# Mutations in a minibinder against an Archangiaceae DUSAM domain-containing protein

The target was a DUSAM domain-containing protein from Archangiaceae, possibly a single domain of it.

Target sequence: MNEPHDWDKVLGLYARLERNEAIEPNADVHALCRRVARDVAISDDDAERALLTTQGTETLVREMRRRIFEGSRRLSRAFAESDRRKKSGDVAGAREVLEGVLAVEIVPLYRQHATTMLDYVDDPED

Starting minibinder sequence: KKRRRRRRKERRALIEIIAIVLDEDDDEDDEEDEDEDDEDGDDDSELMKEIREFMKQAKDPDSLMRKIFEIIVKLVQD

Computed backbone of the complex, before any changes:
């Protein structure tokens, strides 16, 4: 296992908050939060404002975790349902499921994955 | 052709794992399942070997799902 992914580090910070443990407000934590805020479509201005205080930092970590948590479940359900529909021959329904993700998802990575699967859904099964 | 069939099999297996992870996340019951499905004699790709090792060590469903999404996307792009 290589160095933990940035998102895994934020999930770790969230776990500390849930144990009522403090997050150290150091430069590494702030840099991490800025990177992940961008990853989950939180503006630089909102992230900088949050990082001015301990409570703001905690709120930011919780919001980033929320977007990661909800987005992963949304995408997972969509991948499973789209595949089920494609296996049954319902390609249009498989597309609709993935399009439903793009209608509500703001996290760029999750949108990118949904778009890639949409491009693939039309490829014939062997 | 063998490579394409293996990629499709791997993709479908990964999607099934995602569905299982979602179901366990709701229940909080963690029953140890024996996985009996791997004696078909196919060589696993380095990606699938990495995923299997990650699954043994992963304690956070979101980390696992993120890795699986990445692999699924790579499989469909190739």
């Amino acid at each position: 296992m290589n160095e933990p992914h940035d998102w895994d580090k934020v999930l770790g910070l969230y776990a500390r908050l849930e144990r009522n443990e403090a997050i150290e407000p150091n430069a590494d934590v702030h840099a991490l939060c800025r990177r992940v805020a961008r990853d989950v479509a939180i503006s630089d201005d909102d992230a900088e404002r949050a990082l001015l205080t301990t409570q703001g930092t905690e709120t930011l970590v919780r919001e980033m975790r929320r977007r990661i948590f909800e987005g992963s479940r949304r995408l997972s359900r969509a991948f499973a349902e789209s595949d089920r529909r494609k296996k049954s021959g319902d390609v249009a329904g498989a597309r609709e499921v993935l399009e439903g993700v793009l209608a509500v998802e703001i996290v760029p990575l999750y949108r990118q994955h949904a778009t890639t699967m949409l491009d693939y859904v039309d490829d014939p099964e062997d | 052709k063998k490579r394409r069939r293996r990629r499709r099999k791997e993709r479908r297996a990964l999607i099934e794992i995602i569905a299982i992870v979602l179901d366990e996340d709701d229940d909080e019951d963690d029953e140890e399942d024996e996985d009996e499905d791997d004696e078909d004699g196919d060589d696993d790709s380095e990606l699938m070997k990495e995923i299997r090792e990650f699954m043994k060590q992963a304690k956070d469903p979101d980390s696992l799902m993120r890795k699986i999404f990445e692999i699924i996307v790579k499989l469909v792009q190739d």

All structures and binding outcomes described here were computed, and none was measured.

1. The first step changed binder Glu70 to Lys, on helix 3, where the glutamate had only grazed target His113. Predicted binding was far weaker than for the starting design, which remained the running best. The variant had no reliable placement on the target. The charge reversal may have mattered, but so slight a contact did not explain so large a loss.

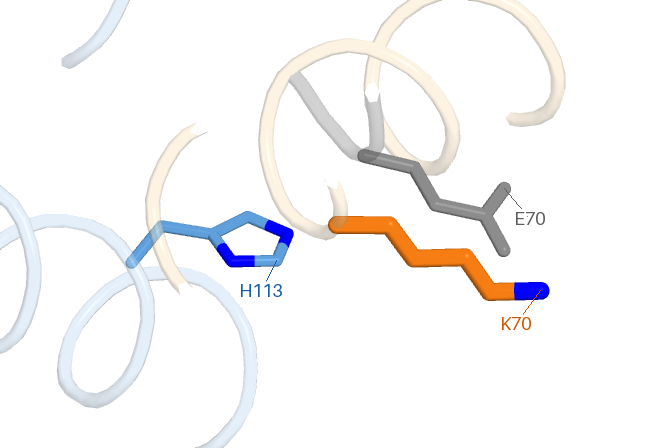
Binder Glu70 to Lys beside target His113, with the old side chain in gray, the new one in orange and target residues in blue. Dashes in these pictures mark polar contacts in a single prediction; the description keeps to bonds found in a majority of the models.

2. Binder Arg66 to Tyr, Val73 to Ala and Val76 to Ile were combined on helix 3. Arg66 had lain against target His5 and formed a salt bridge with target Asp8. Val73 had touched target His113 and Thr116, and Val76 target Met117 and Tyr120. The set was computed to be very unfavorable, and its new contacts could not be established. Losing the charge pair or reshaping the two small hydrophobic contacts could have been responsible.

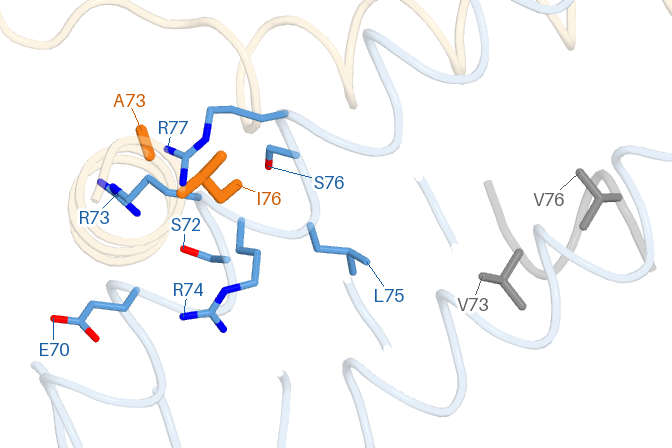
Binder Val76 to Ile and Val73 to Ala, with target Glu70 and the stretch from Ser72 through Arg77.

3. This step made binder Arg8 to Glu and Asp25 to Glu on helix 1, and Ile72 to Val on helix 3. Arg8 had brushed target Glu125 and Asp126, Asp25 had paired with target Arg73, and Ile72 had rested on target Phe79 and Met117. The mutations were predicted to destabilize the complex greatly, leaving the binding geometry uncertain. A shorter side chain at binder position 72 may have loosened the hydrophobic packing, although that change was not tested alone.

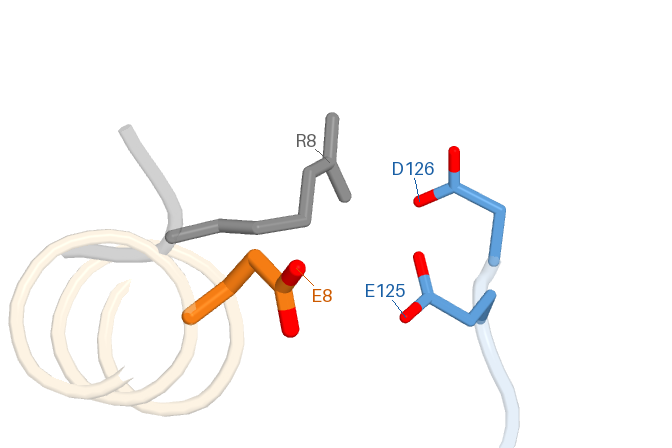
Binder Arg8 to Glu, with target Glu125 and Asp126.

4. Binder Arg66 to His, Glu70 to Asp and Gln77 to Met came together. The old residues had contacted, respectively, target His5 and Asp8, target His113 (faintly) and target Thr116. Predicted binding was much weaker, and no dependable complex emerged. Histidine is shorter than arginine and mostly uncharged, so it probably could not keep the salt bridge to target Asp8, but the other mutations may also have contributed.

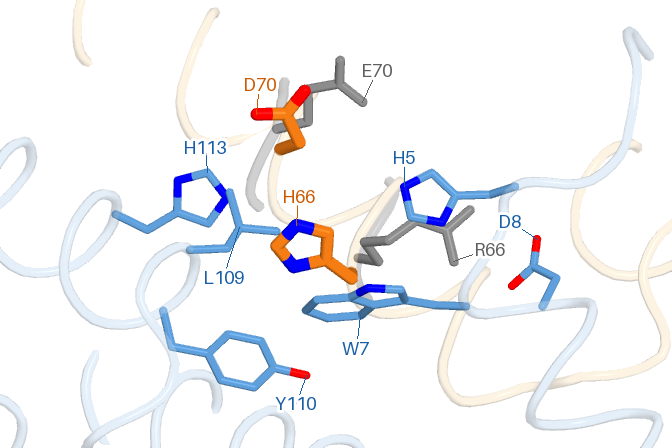
Binder Arg66 to His and Glu70 to Asp, with target residues including His5, Trp7, Asp8 and His113.

5. Binder Ala19 to Glu altered a helix 1 position that had no persistent target contact. The mutation was predicted to be helpful, and this variant became the running best. Glu19 rested against target Ala80, so its longer reach may have extended the interface. Elsewhere, binder Asp60 gained contact with target Leu11 and binder Gln77 with target Tyr120, while binder Arg11 left target Tyr120 and binder Asp62 left target Phe69.

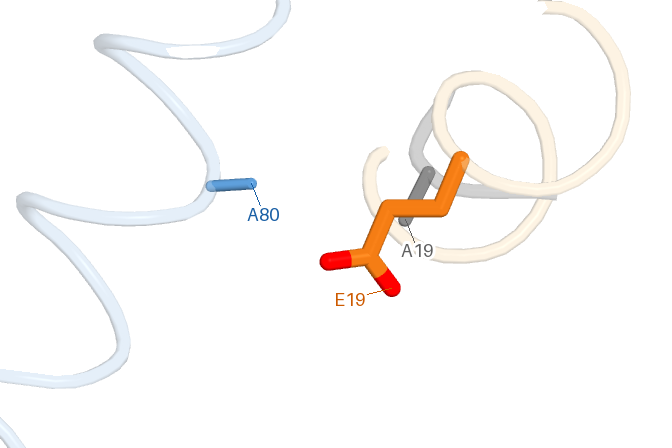
Binder Ala19 to Glu, with target Ala80.

6. Binder Val73 to Met lengthened a side chain that had sat against target His113 and Thr116. It was computed to be unfavorable and was not kept. The methionine retained both contacts and added target Phe79. Further along the helix, binder Asp62 lost target Ile68 and its hydrogen bond to target Ser72, though it regained target Phe69. The extra bulk may have shifted helix 3 at a cost that outweighed the new contacts.

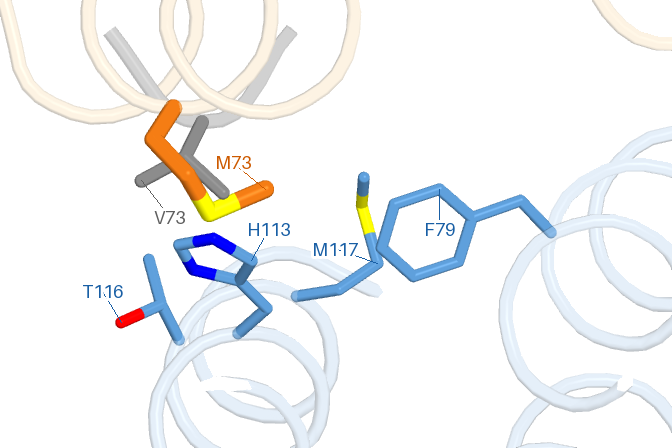
Binder Val73 to Met, with target Phe79, His113, Thr116 and Met117.

7. Binder Arg8 to Glu was tried alone. In the running best, the arginine had touched target Glu125 and hydrogen-bonded to the backbone of target Asp126. Predicted binding was about the same, so Arg8 stayed. Glu8 lay near the like charge of target Glu125 but formed a hydrogen bond with target Tyr120, and these effects may have offset each other. This suggested that the loss in step 3 involved the other mutations, although the parent design differed.

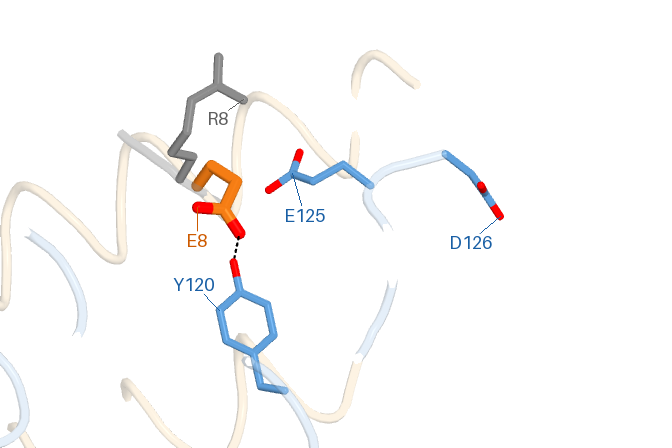
Binder Arg8 to Glu, with target Tyr120, Glu125 and Asp126.

8. The end of binder helix 3 received Ile72 to Met, Val76 to Phe and Gln77 to Tyr. Between them, the old residues had covered target Phe79, Thr116, Met117 and Tyr120. The combination was predicted to be very harmful, and the binder could not be positioned with confidence. This largely hydrophobic patch may have lacked room for two added aromatic rings, but no single mutation could be blamed.

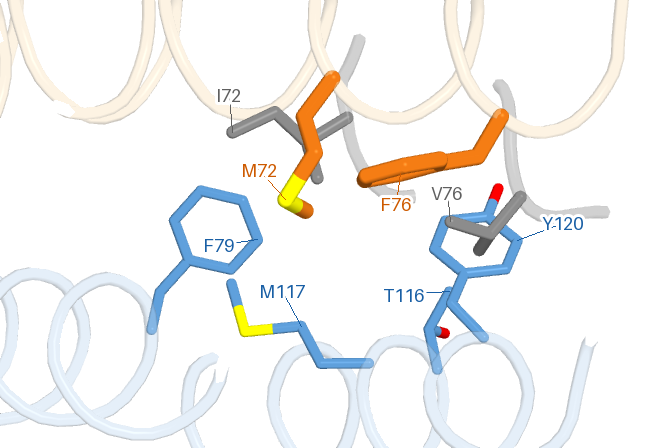
Binder Val76 to Phe and Ile72 to Met, with target Phe79, Thr116, Met117 and Tyr120.

9. This step joined binder Arg12 to Trp, Ile18 to Thr and Asp62 to Ser. On helix 1, Arg12 had formed salt bridges with target Asp83 and Glu125, and Ile18 had touched target Ser76. On helix 3, Asp62 had touched target Ile68, hydrogen-bonded to target Ser72 and paired with target Arg73. Predicted binding was far weaker, with no trustworthy view of the interface. Removing complementary charges from both helices was a plausible cause.

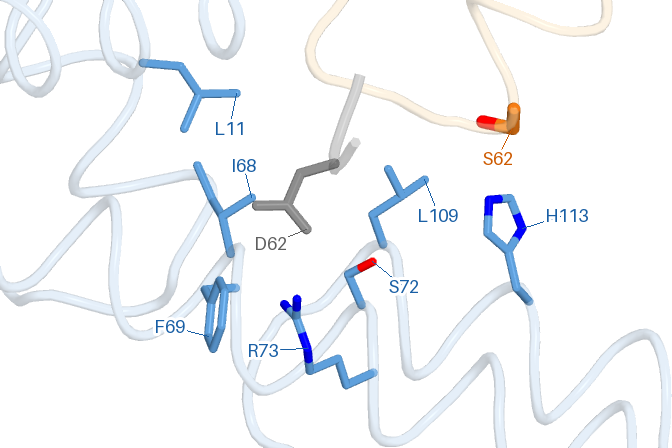
Binder Asp62 to Ser, with target residues including Ile68, Phe69, Ser72 and Arg73.

10. Binder Arg11 to Val replaced a helix 1 residue that had formed a salt bridge with target Glu125. The mutation was predicted to be harmless but brought no gain, and it was not carried forward. Val11 leaned on target Tyr120, while binder Ile72 and Val76 lost target Met117 and binder Phe69 lost target Tyr110. The new hydrophobic contact may have roughly compensated for the losses.

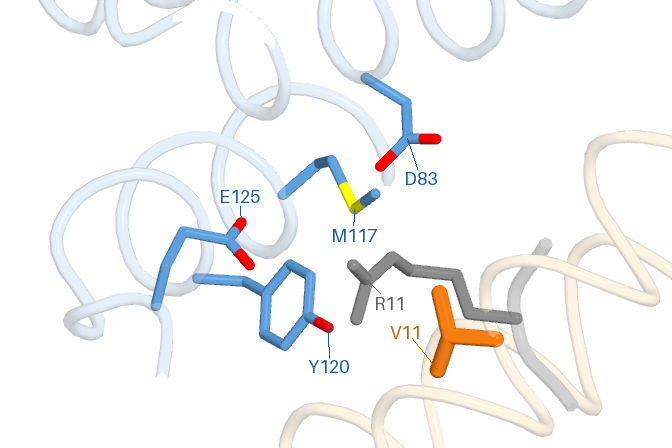
Binder Arg11 to Val, with target Asp83, Met117, Tyr120 and Glu125.

11. Binder Arg12 to Ile, Asp25 to Pro and Asp62 to Lys were made together. Arg12 had paired with target Asp83 and Glu125, and both aspartates with target Arg73. The set was predicted to destabilize the complex severely, and no clear bound arrangement was found. Lysine could have been repelled by target Arg73, proline could have distorted helix 1, and isoleucine could form no salt bridge. These effects could not be separated.

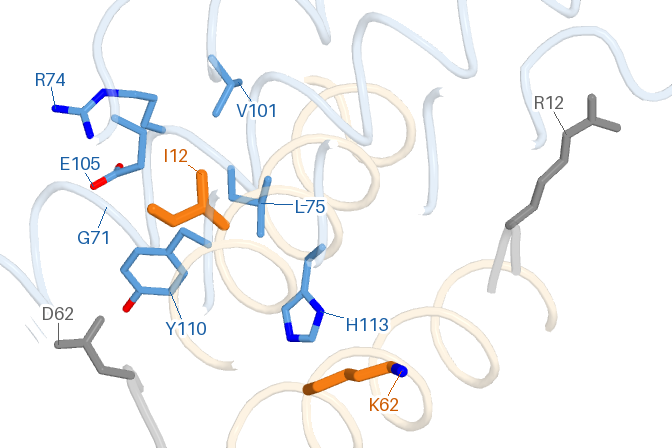
Binder Asp62 to Lys and Arg12 to Ile, with target residues including Arg74, Leu75, Glu105 and Tyr110.

12. The next mutations were binder Arg5 to Asn, Arg66 to Tyr and Gln77 to Tyr. Arg5, on helix 1, had just reached target Asp126. Arg66 had engaged target His5 and Asp8, and Gln77 target Thr116 and Tyr120. The step was computed to be strongly unfavorable, with the new contacts unresolved. As in steps 2 and 4, the arginine facing target Asp8 was gone, which suggested that this salt bridge mattered without isolating it.

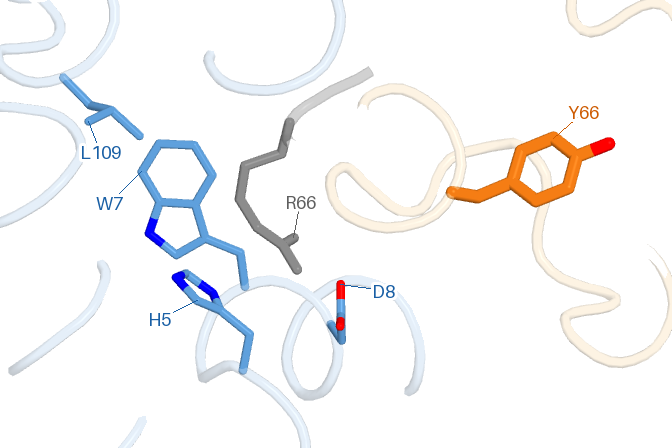
Binder Arg66 to Tyr, with target His5, Trp7, Asp8 and Leu109.

13. Binder Ile15 to Trp changed a residue in the middle of helix 1 that had fitted against target Ala80 and Asp83. Predicted binding became much weaker, and the model gave no convincing complex. The small target alanine probably let the helices approach closely, leaving too little space for an indole ring.

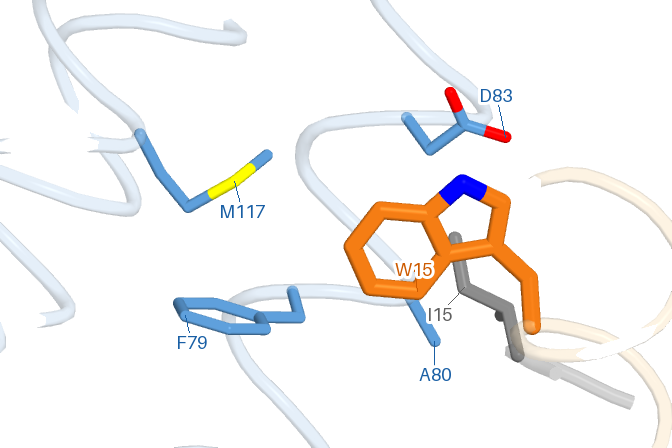
Binder Ile15 to Trp, with target Phe79, Ala80, Asp83 and Met117.

14. This step combined binder Lys1 to Ser, Asp25 to Ala and Asp38 to Pro. Asp25 had formed a salt bridge with target Arg73, while the other two lay in loops without lasting target contacts. The set was predicted to stabilize the complex, and all three mutations entered the running best. Ala25 only grazed target Arg73, Ser1 and Pro38 made no regular contact, and binder Arg66 gained target Trp7. The lost salt bridge therefore appeared dispensable. Alanine may have steadied helix 1, or proline the loop, but neither was isolated.

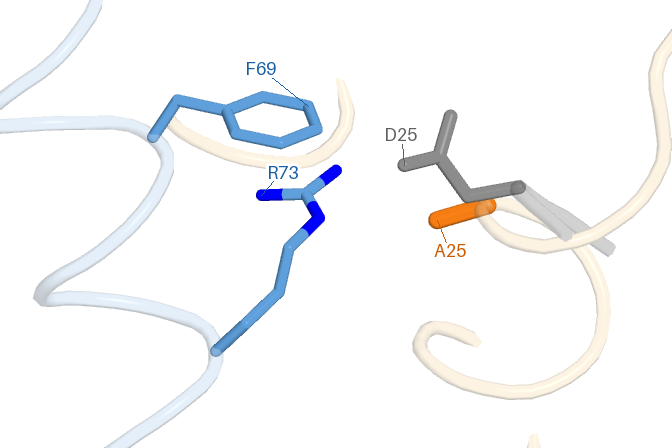
Binder Asp25 to Ala, with target Phe69 and Arg73.

15. Binder Glu16 to Lys reversed a charge on helix 1, at a position with no consistent target contact. It was predicted to be very harmful, and the binder's placement became unreliable. The contacts did not explain this. Another positive charge near the arginine-rich start of the helix may have disturbed the binder itself.

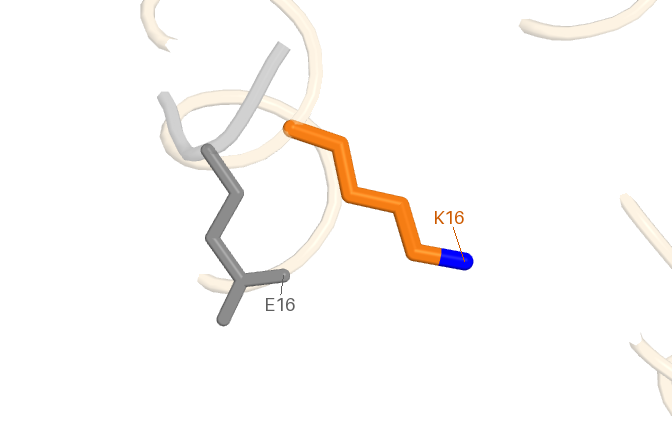
Binder Glu16 to Lys, with no target residue near enough to be drawn.

16. Binder helix 1 received Arg5 to His, Arg11 to Leu and Glu19 to Thr. In the running best, Arg5 had brushed target Asp126, Arg11 had paired with target Asp83 and Glu125, and Glu19 had touched target Ala80 and paired with target Arg84. Predicted binding was weaker, and the set was dropped. His5 had no stable contact, Leu11 lay on target Tyr120, and Thr19 scarcely reached target Ala80. Because valine had been tolerated at binder position 11, losing Glu19 seemed the likeliest cause, though not a proven one.

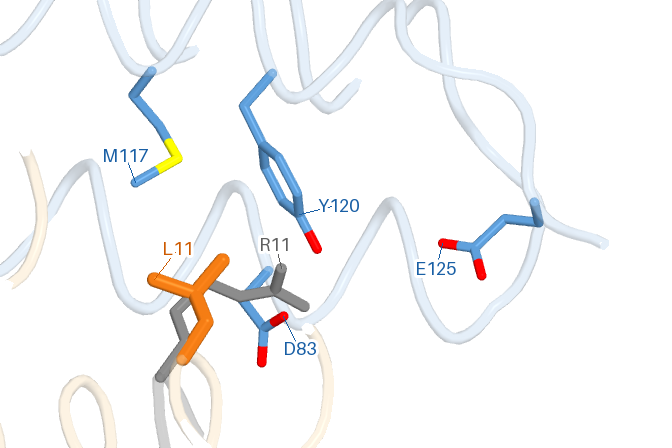
Binder Arg11 to Leu, with target Asp83, Met117, Tyr120 and Glu125.

17. Binder Leu22 to Glu replaced a helix 1 residue nestled among target Arg73, Ser76 and Arg77. The mutation was computed to be highly unfavorable, and no credible interface was obtained. Although two arginines might seem to invite an acid, the leucine probably lay along their hydrocarbon stems, where a partly buried charge would be costly.

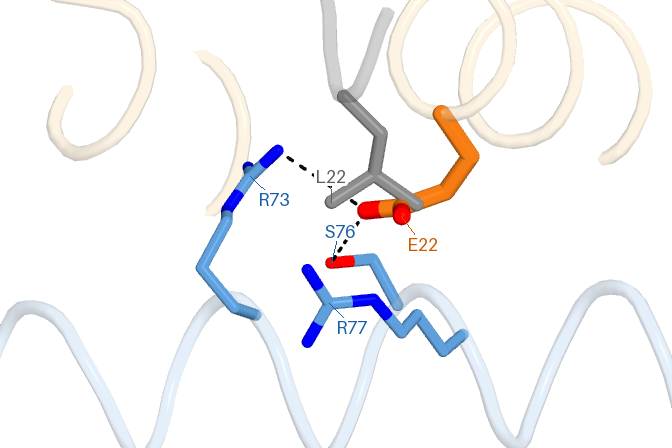
Binder Leu22 to Glu, with target Arg73, Ser76 and Arg77.

18. Binder Glu70 to Gln removed the charge but kept the approximate shape of a residue that had lightly touched target His113. Predicted binding was far weaker, and the bound position was again uncertain. Together with step 1, this suggested that the negative charge mattered, perhaps within the binder or at longer range. The direct contact was too faint to account for it.

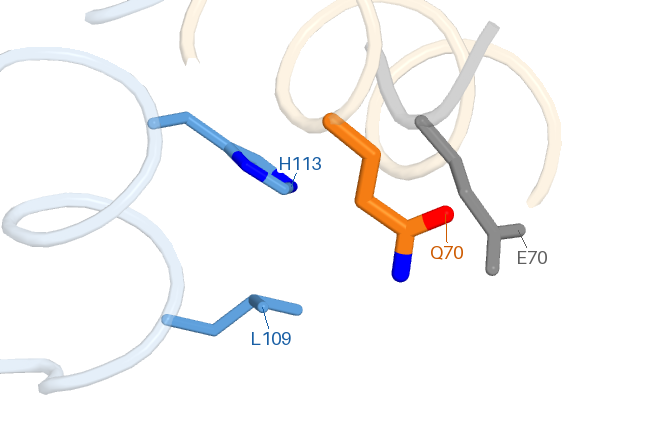
Binder Glu70 to Gln, with target Leu109 and His113.

19. Binder Leu47 to Val shortened a helix 2 residue that had no sustained contact with the target. It was computed to be favorable and joined the running best. Val47 also stayed out of the interface, so the contacts offered no explanation. A change in the binder's internal packing was one possibility.

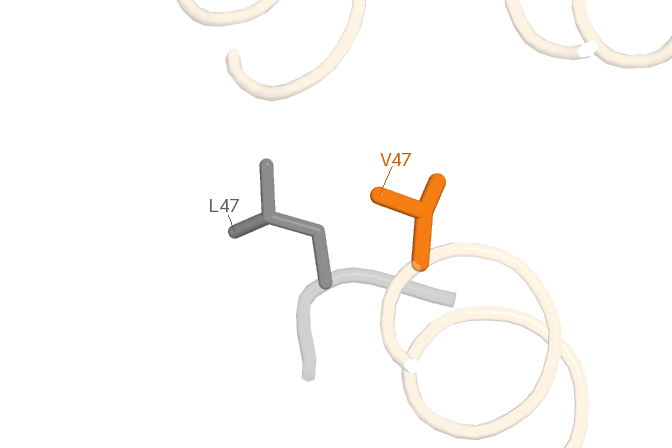
Binder Leu47 to Val, with no target residue near enough to be drawn.

The overall best design came from step 19 and carried Lys1 to Ser, Ala19 to Glu, Asp25 to Ala, Asp38 to Pro and Leu47 to Val. Its predicted binding was far stronger than that of the starting design, and its interface was modelled with confidence.

Final minibinder sequence: SKRRRRRRKERRALIEIIEIVLDEADDEDDEEDEDEDPEDGDDDSEVMKEIREFMKQAKDPDSLMRKIFEIIVKLVQD

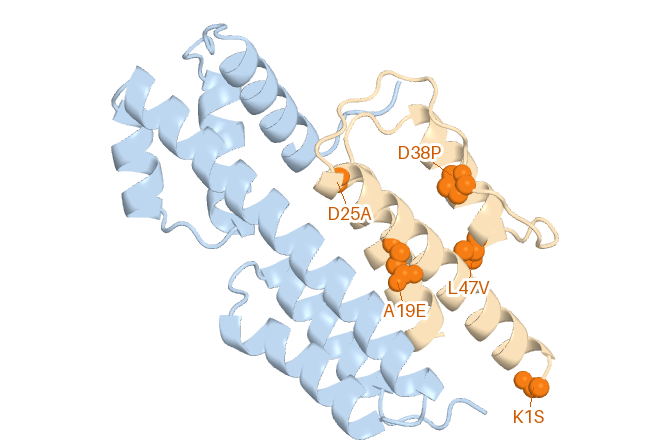
The whole final complex, with the target in pale blue, the binder in pale orange and the side chains that differ from the start as orange spheres.

The predictions favored a binder that presented hydrophobic side chains on helices 1 and 3. On helix 1, binder Ile15, Ile18 and Leu22 followed the target helix from Arg73 through Asp83. On helix 3, binder Phe69, which was never mutated, sat among target Ser72, Leu75, Ser76, Phe79, Tyr110 and His113. Beside it, the compact aliphatic side chains of binder Ile72, Val73 and Val76 covered target Phe79, His113, Thr116, Met117 and Tyr120.

Around this core, the favored designs kept complementary charges: binder Arg12 against target Asp83 and Glu125, binder Asp62 against target Arg73, and binder Arg66 against target Asp8. Support for these came only from combined mutations. The predictions also preferred glutamate at binder position 19, beside target Ala80, and at binder positions 16 and 70 despite little direct contact. Binder positions 8, 11 and 25 were more permissive, accepting glutamate, valine and alanine, respectively. The changes predicted to be harmful, and so best avoided, were added bulk at binder position 15 or near the end of helix 3, an acid at 22, lysine at 16 and loss of the negative charge at 70.